How does a small protein hold on to a surface that mixes grease with charge? On this target, an AdoMet activation domain-containing protein from Spirochaetota, the site sets hydrophobic and aromatic side chains beside acids and a lysine, so a binder must bury the former without stranding the latter.

Target sequence: MQYDPIVLQVPFNPQLVQYRKSICFESLDDAQKDSDALLSVVSERLVPKVLLCQFYIDAHFEIEGLPAVSINGVHFSGKALSALDGVHRVIGYVATCGTEVEGYHLNHFDMLAPYWLDCLKTQALLQAQQYLFSYCRTQFGIKKPLSLNPGSGNVDIWPIEQLQGLQRILGGFEKIGVTLTESFLMIPNKTICGLLFASSSDYESCAYCERENCPDRRVAFSKRL

Starting binder, 63 residues: MFVKLNKKEFLELLYALSKKAKTTKNEKLKKKLEEQVPELIEAYIKNTGKDDFIEFFIFPFSQ

Predicted complex (target, then binder):
Amino acid sequence: MQYDPIVLQVPFNPQLVQYRKSICFESLDDAQKDSDALLSVVSERLVPKVLLCQFYIDAHFEIEGLPAVSINGVHFSGKALSALDGVHRVIGYVATCGTEVEGYHLNHFDMLAPYWLDCLKTQALLQAQQYLFSYCRTQFGIKKPLSLNPGSGNVDIWPIEQLQGLQRILGGFEKIGVTLTESFLMIPNKTICGLLFASSSDYESCAYCERENCPDRRVAFSKRL
Amino acid sequence: MFVKLNKKEFLELLYALSKKAKTTKNEKLKKKLEEQVPELIEAYIKNTGKDDFIEFFIFPFSQ
């Protein structure tokens, strides 16, 4: 069974107290007005986004001794993929801060404004991720999601080059304006891509769930008195 | 010279250099800092999420 990719446009609600702490607002003196002006521009323009799709894992296997999975005929491998042992359904995703302020001219702002913009884009990405987790909780019943991300963590856990495979199964990152470069960097840089799946504590809950055809079920239903 | 700083140390340096650029009466130093501060921010942004520390170059006579 194949599912169509879903695009989510996420409301951006800047967290003023956290933002001002991150940029040391009280120490900015005359530059405080530039910081507030930048916040207003970004708040009006930036739309965090998520591209996601539900997949069933076709196969679990090994490539040269490393855990591997196949999803829609695309192979993924790396030490981190042992976390998918016993997992049948994953949500492939890319989440981004949005593209609407890429290339925004800051030359009339304080010299620290590029750092301030980076802080706001970080908040936007975090809100896209939070929206993704909430969406997966309500739509897929994944209450305690885990994520695996190419290129994160220790060396050789999941090679960053495999972002190409995730782009392929998702039908292209350009659906939310994200570009994957030849050096496997994502643009905008405040972008994260991976596989989201139900944690083992979600699977423990299956023992008390009466639904017979739960797609994340790993244990048979049992009723504890 | 090449310098290696954690995120907190880097931001402290960045803000100190920005304040120096705004307060110095040495026009040559001011222009140098106004050029260098944006470059340091770009280096910071490019390293976000990759390492716990940031490596960058500071001209030895323009601090």

All structures and outcomes here are model predictions, and experiments might disagree. The binder meets the site mainly through two helices. Each trial mutates the template, the best design so far, and mutations carry forward only where stated.

## Trial 1: Ala21, Thr48

Q: True or false: Ala21→Phe + Thr48→Ser is predicted to bind less tightly than the template.

A: False; it is roughly equal. On helix 1, Phe21 meets target Met111 as alanine did. Loop residue 48, previously grazing target Asp118 and Lys190, now hydrogen-bonds to Lys190, but binder Lys22 leaves Met111. Gain and loss may cancel.

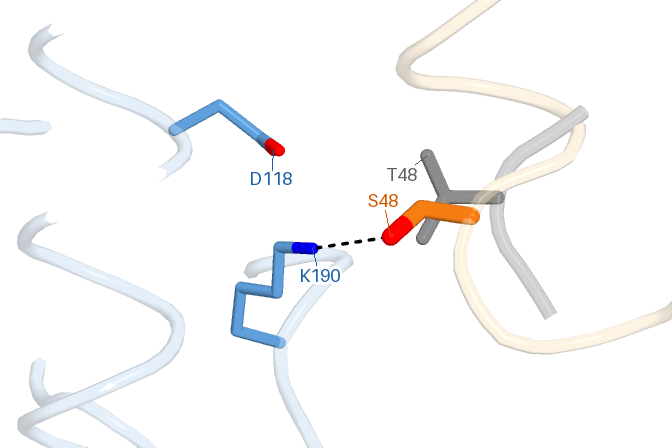
Thr48→Ser near Asp118 and Lys190, with the old side chain gray, the new one orange and target residues blue. Dashes in these pictures mark polar contacts in a single prediction; the text follows the consensus of the predictions, so the two can differ.

## Trial 2: Tyr15, Lys19, Tyr44

Q: Up, down or flat: where does Tyr15→His + Lys19→Met + Tyr44→Asp send predicted binding?

A: Far down, with no reliable placement. On helix 1, Tyr15 lay against target Ile23, Cys24, Leu112 and Tyr115, hydrogen-bonding to Trp116 and the Ile23 backbone. Helix 2's Tyr44 also met Tyr115, while Lys19 had no lasting contact. Smaller, more polar replacements for both tyrosines probably cover this greasy surface poorly.

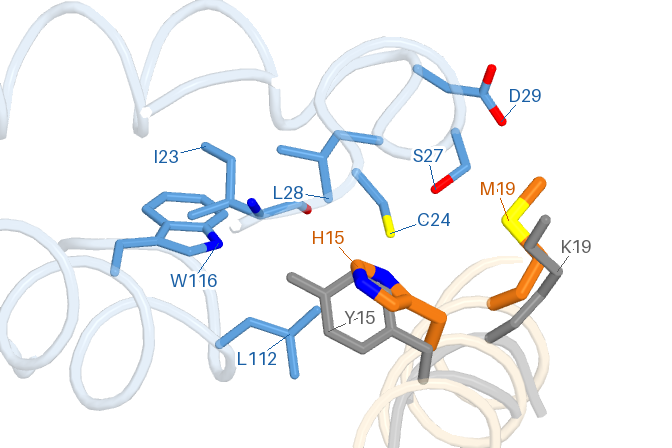
Tyr15→His and Lys19→Met near target Ile23, Cys24, Leu112 and Trp116.

## Trial 3: Leu17, Lys22, Thr48

Q: Would Leu17→Thr + Lys22→Arg + Thr48→Asn loosen the modelled grip?

A: No, it tightens, and this becomes the template. Asn48 rests against target Asn189 and hydrogen-bonds to its backbone and to Lys190, a plausible benefit of an amide with more reach than threonine. Arg22 gives up Met111 but keeps the salt bridge to target Asp110, and binder Leu14 gains Tyr115. Position 17 stays off the interface. No single mutation can claim the credit.

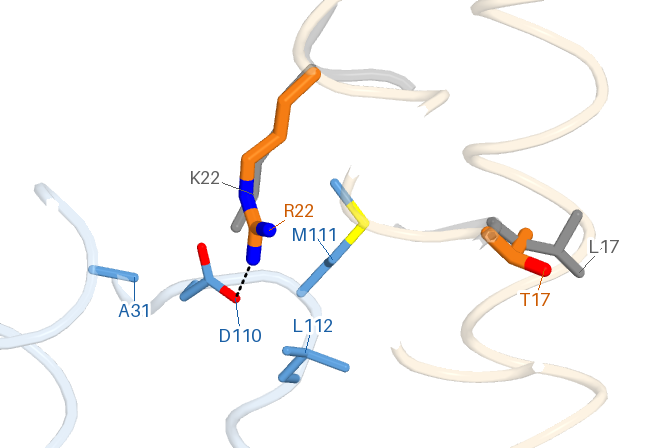
Lys22→Arg and Leu17→Thr near target Asp110, Met111 and Leu112.

## Trial 4: Lys20, Pro38

Q: Suppose Lys20→Leu + Pro38→Lys were present. Would we expect a poorer binder?

A: No, a better one, and it is our new template. Neither position holds a steady target contact before or after, although binder Glu34 now reaches Met111. Proline lacks a backbone NH, so replacing it may steady helix 2, but the contacts do not settle the cause.

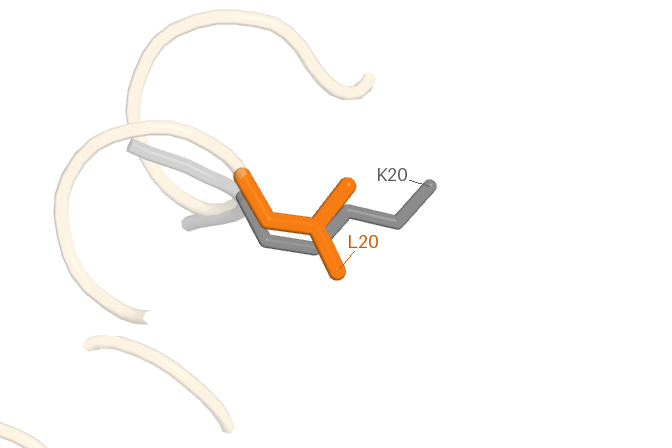
Lys20→Leu, with no target residue close enough to draw.

## Trial 5: Leu11, Arg22, Ile45

Q: True or false: Leu11→Phe + Arg22→Glu + Ile45→Ser weakens predicted binding.

A: True, severely, and no dependable complex emerges. Glu22 would face Asp110 with like charge. Phenylalanine adds bulk where Leu11 met target Tyr115, and serine shortens the side chain that reached Asp118 from helix 2. Any of these could contribute.

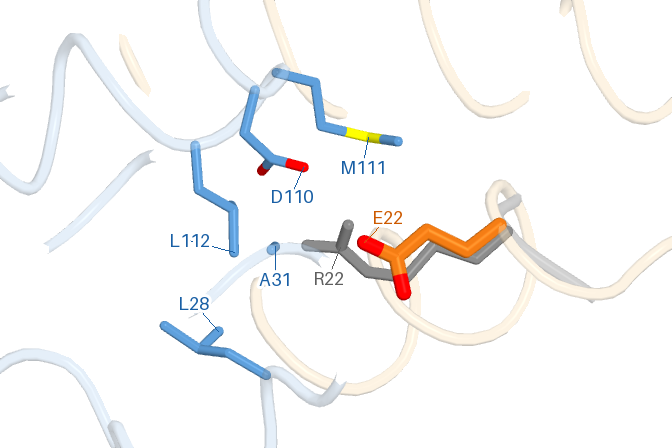
Arg22→Glu laid onto the earlier pose, near target Asp110 and Met111.

## Trial 6: Tyr15, Ile41

Q: Does Tyr15→Val + Ile41→Trp move computed binding up, down or nowhere?

A: Sharply down, leaving the binder's position uncertain. Valine is probably too short for the pocket around Tyr15, which in this template includes target Leu28. Tryptophan may crowd the spot where helix 2's Ile41 nestled against target Leu112, Pro114 and Tyr115.

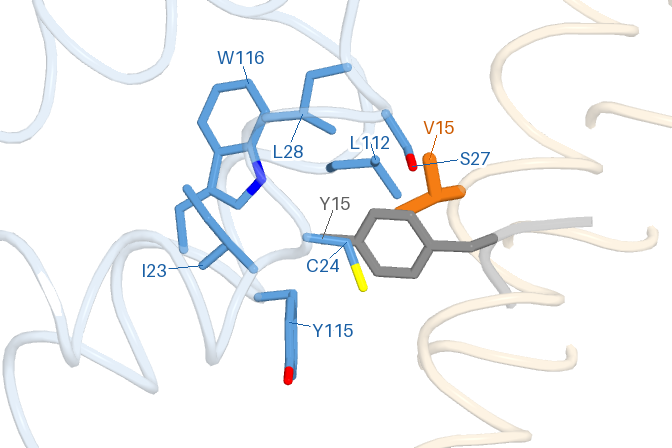
Tyr15→Val among target Ile23, Cys24, Leu28 and Trp116.

## Trial 7: Leu11, Glu34, Tyr44

Q: With Leu11→Met + Glu34→Asp + Tyr44→Arg, is the binder predicted to lose grip?

A: Yes, a great deal. Met11 and Arg44 still meet target Tyr115, but binder Leu14 and Tyr15 lose it, and the hydrogen bond to Trp116 goes. The shorter Asp34 only brushes Met111. The cluster around Tyr115 seems sensitive to side-chain shape.

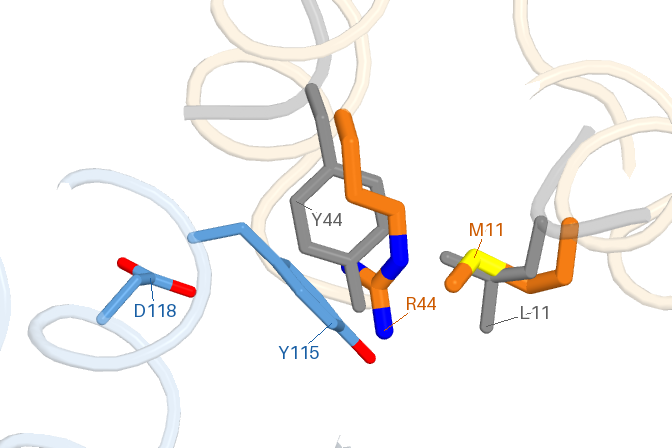
Tyr44→Arg and Leu11→Met near target Tyr115 and Asp118.

## Trial 8: Tyr15, Tyr44

Q: Suppose we make Tyr15→Arg + Tyr44→Arg. Is the modelled binder poorer?

A: Yes, much poorer. Arg44 keeps contact with target Tyr115, but Arg15 trades all of tyrosine's partners for target Ser27. A flexible, charged side chain is probably ill suited to this largely nonpolar pocket.

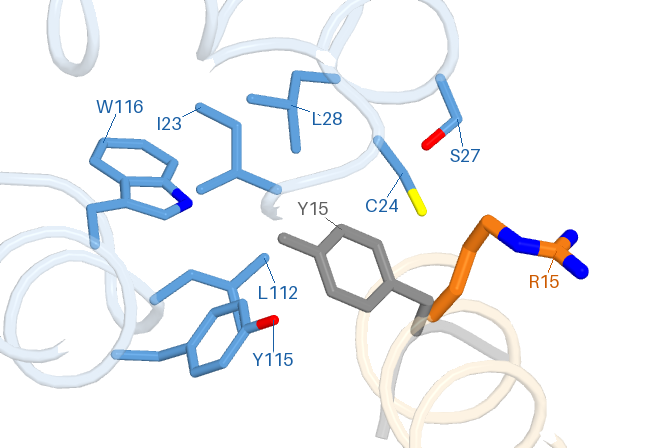
Tyr15→Arg near target Ile23, Ser27, Leu112 and Trp116.

## Trial 9: Tyr15, Arg22, Ile45

Q: True or false: Tyr15→Leu + Arg22→His + Ile45→Phe should bind less tightly in the model.

A: True, by a wide margin. The binder docks differently: Leu15 now meets target Tyr115 and Asp118, His22 leaves Asp110 for Thr122, and Phe45 moves from Asp118 to Ser27, Leu28 and Leu112. These new contacts apparently cannot replace the ring and salt bridge.

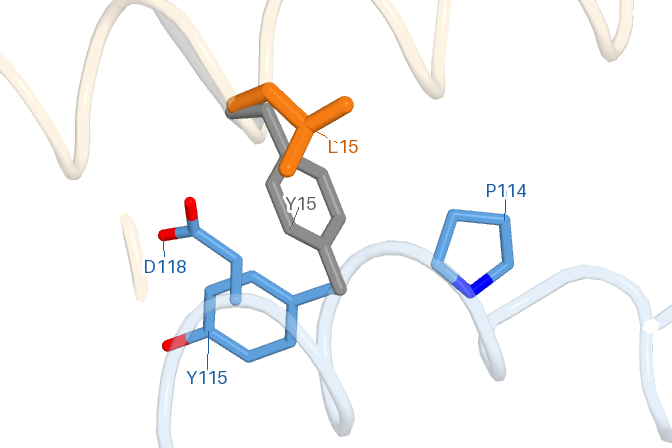
Tyr15→Leu near target Pro114, Tyr115 and Asp118, with the old binder laid onto the new pose.

## Trial 10: Tyr15, Ser18

Q: Up, down or flat: what is predicted for Tyr15→Phe + Ser18→Ala?

A: Flat. Phe15 loses tyrosine's hydrogen bonds and its contacts with target Leu28 and Leu112, but retains Ile23, Cys24 and Tyr115. On the same helix, Ala18 fits against Met111 and Leu112 as serine did. The ring seems to matter more than either hydroxyl.

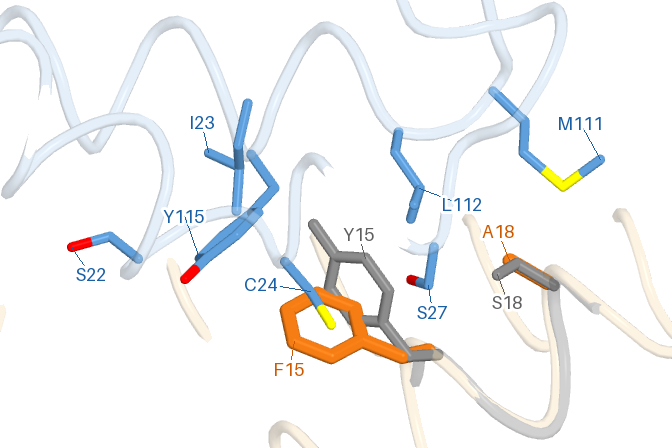
Tyr15→Phe and Ser18→Ala near target Ile23, Cys24, Met111 and Tyr115.

## Trial 11: Leu14, Ser18, Arg22

Q: Would Leu14→Ile + Ser18→Gly + Arg22→Lys be expected to slacken the grip?

A: Yes. Ile14 loses target Tyr115 and only grazes Leu112, while Gly18 loses Leu112 and hardly reaches Met111. Binder Tyr15 slips from Leu28, and Asn48 loses its bond to the Asn189 backbone. Lys22 keeps the salt bridge and meets Met111, so thinner packing along helix 1 is the likelier cause.

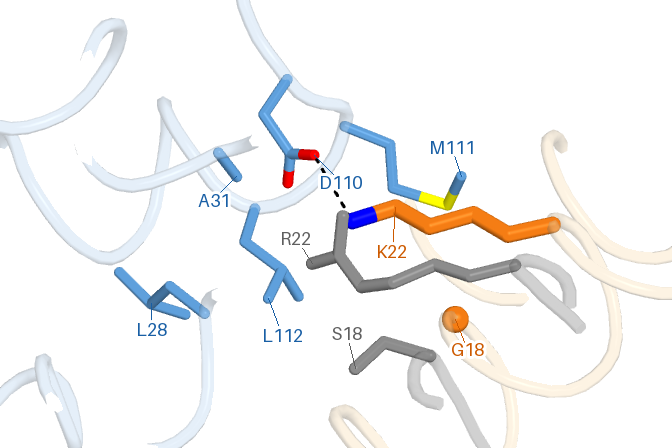
Arg22→Lys and Ser18→Gly near target Asp110, Met111 and Leu112.

## Trial 12: Leu11, Leu14, Ala21

Q: Given Leu11→Lys + Leu14→Tyr + Ala21→Leu, do we predict a poorer binder?

A: Yes, far poorer, with no trustworthy docking. Both leucines lay against target Tyr115, and added charge and bulk may disrupt that fit. Leu21, by Met111, is less suspect, since phenylalanine was tolerated there.

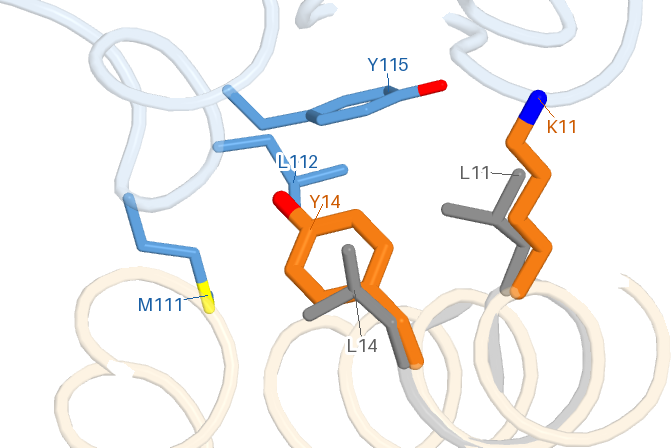
Leu14→Tyr and Leu11→Lys laid onto the earlier pose, near target Leu112 and Tyr115.

## Trial 13: Tyr15, Arg22

Q: True or false: Tyr15→Phe + Arg22→Lys is computed to bind less tightly.

A: False; binding is about equal. Phe15 again holds target Ile23, Cys24 and Tyr115 without hydrogen bonds, while Lys22 pairs with Asp110 and adds Met111. Keeping a ring and a positive charge appears sufficient at these positions.

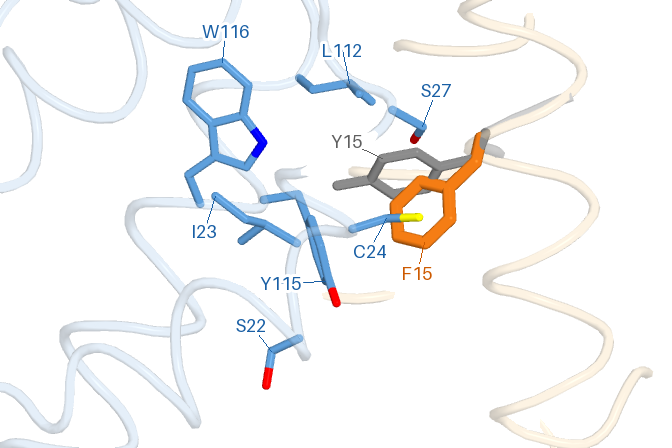
Tyr15→Phe near target Ile23, Cys24, Tyr115 and Trp116.

## Trial 14: Ala21, Arg22

Q: With Ala21→Val + Arg22→Tyr, is predicted binding up, down or flat?

A: Down. Both new side chains touch target Met111, but Tyr22 offers Asp110 a neutral hydrogen bond in place of a salt bridge, probably a poor trade. Binder Glu34 also loses Met111, and Tyr15 loses Leu28 and its bond to Trp116.

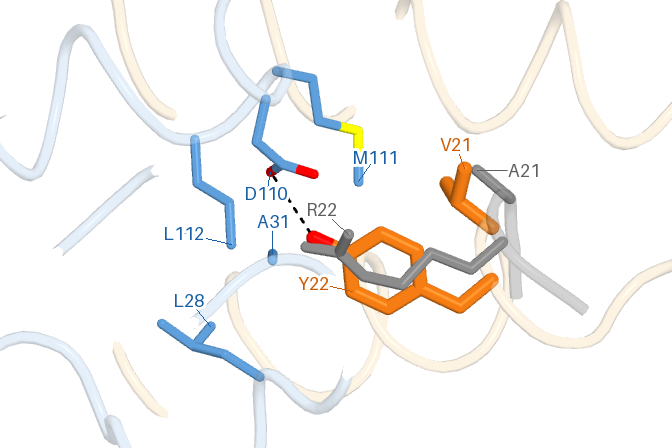
Arg22→Tyr and Ala21→Val near target Asp110 and Met111.

## Trial 15: Leu11, Asn48

Q: If Leu11→Met + Asn48→Gln were made, would the modelled grip loosen?

A: Yes, greatly. Gln48, one carbon longer, loses the hydrogen bonds to target Asn189 and Lys190, merely skimming Asn189. Met11 stays on Tyr115, but Leu14 loses that residue and Tyr15 loses its Trp116 bond. Both losses also accompanied Met11 in trial 7, so either mutation may be costly.

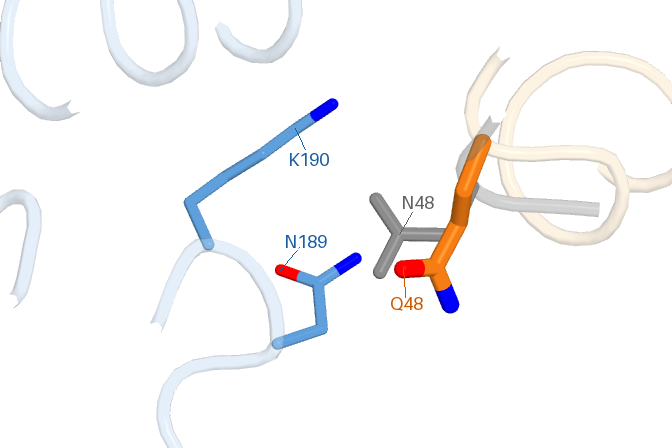
Asn48→Gln beside target Asn189 and Lys190.

## Trial 16: Leu11, Ser18, Arg22

Q: Suppose Leu11→Trp + Ser18→Gly + Arg22→Leu were introduced. Is a poorer binder expected?

A: Yes, a much poorer one that the model cannot place reliably. Tryptophan may be too large beside target Tyr115, glycine offers Met111 and Leu112 no side chain, and leucine cannot pair with Asp110.

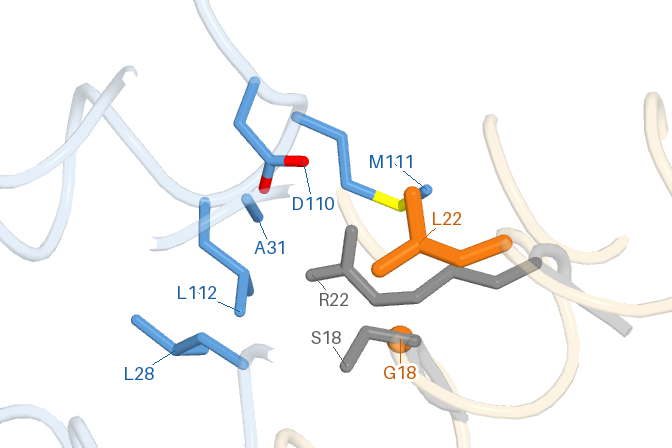
Arg22→Leu and Ser18→Gly laid onto the earlier pose, near target Asp110, Met111 and Leu112.

## Trial 17: Glu34, Val37

Q: True or false: Glu34→Ile + Val37→Leu lowers predicted affinity.

A: True. On helix 2, Leu37 keeps valine's contact with target Met111, but Ile34 scarcely reaches it. Binder Arg22 gains Met111 while Tyr15 loses Leu28. Glutamate's length may serve better here than extra grease.

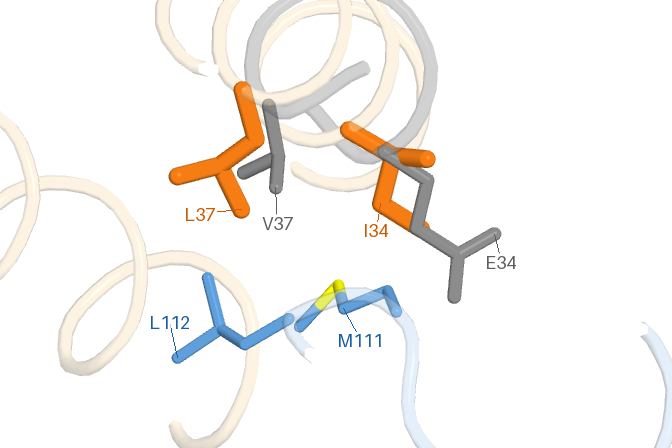
Val37→Leu and Glu34→Ile near target Met111 and Leu112.

## Trial 18: Arg22, Ile41, Asn48

Q: Up, down or flat: how does Arg22→Asn + Ile41→Trp + Asn48→Gln affect computed binding?

A: Steeply down, without a credible bound arrangement. Asn22 has no charge for target Asp110, Trp41 may overfill the space by Leu112, Pro114 and Tyr115, and Gln48 previously missed asparagine's hydrogen bonds. Their effects cannot be separated.

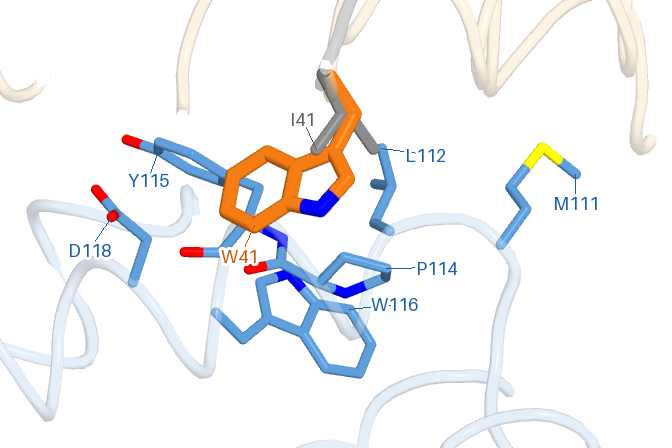
Ile41→Trp laid onto the earlier pose, near target Leu112, Pro114 and Tyr115.

## What this target wants

The best design comes from trial 4 and carries Leu17→Thr + Lys20→Leu + Lys22→Arg + Pro38→Lys + Thr48→Asn. It is predicted to bind far better than the start, with a confidently modelled interface.

Final binder: MFVKLNKKEFLELLYATSKLARTTKNEKLKKKLEEQVKELIEAYIKNNGKDDFIEFFIFPFSQ

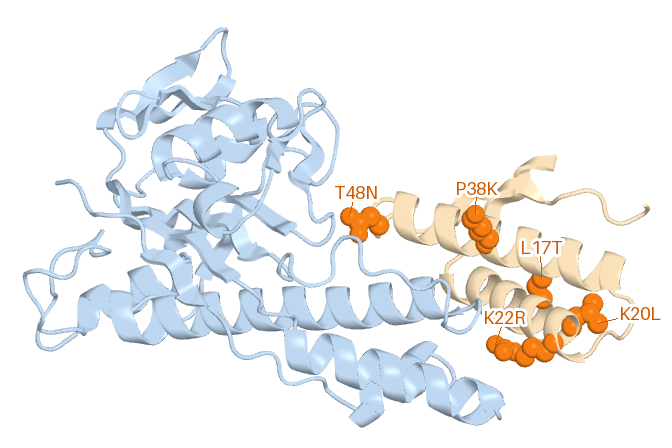
The final complex, with the target pale blue, the binder pale orange and side chains changed from the start as orange spheres.

Because mutations came in groups, preferences at single positions are inferences. The predictions favor a close hydrophobic fit around target Leu112 and Tyr115, supplied by binder Leu11, Leu14, Ile41 and Tyr44, with Ile45 against Asp118. Position 15 prefers tyrosine or phenylalanine beside target Ile23 and Cys24. Target Met111 is well served by serine or alanine at 18, together with Ala21, Glu34 and Val37. For the polar contacts, the predictions favor arginine or lysine at 22 facing Asp110, and asparagine at 48 for Asn189 and Lys190.

They disfavor designs that put charge or extra bulk into the Tyr115 cluster, replace Leu11 even with methionine, lose the six-membered ring at 15, remove the positive charge at 22, or use glycine at 18 or glutamine at 48.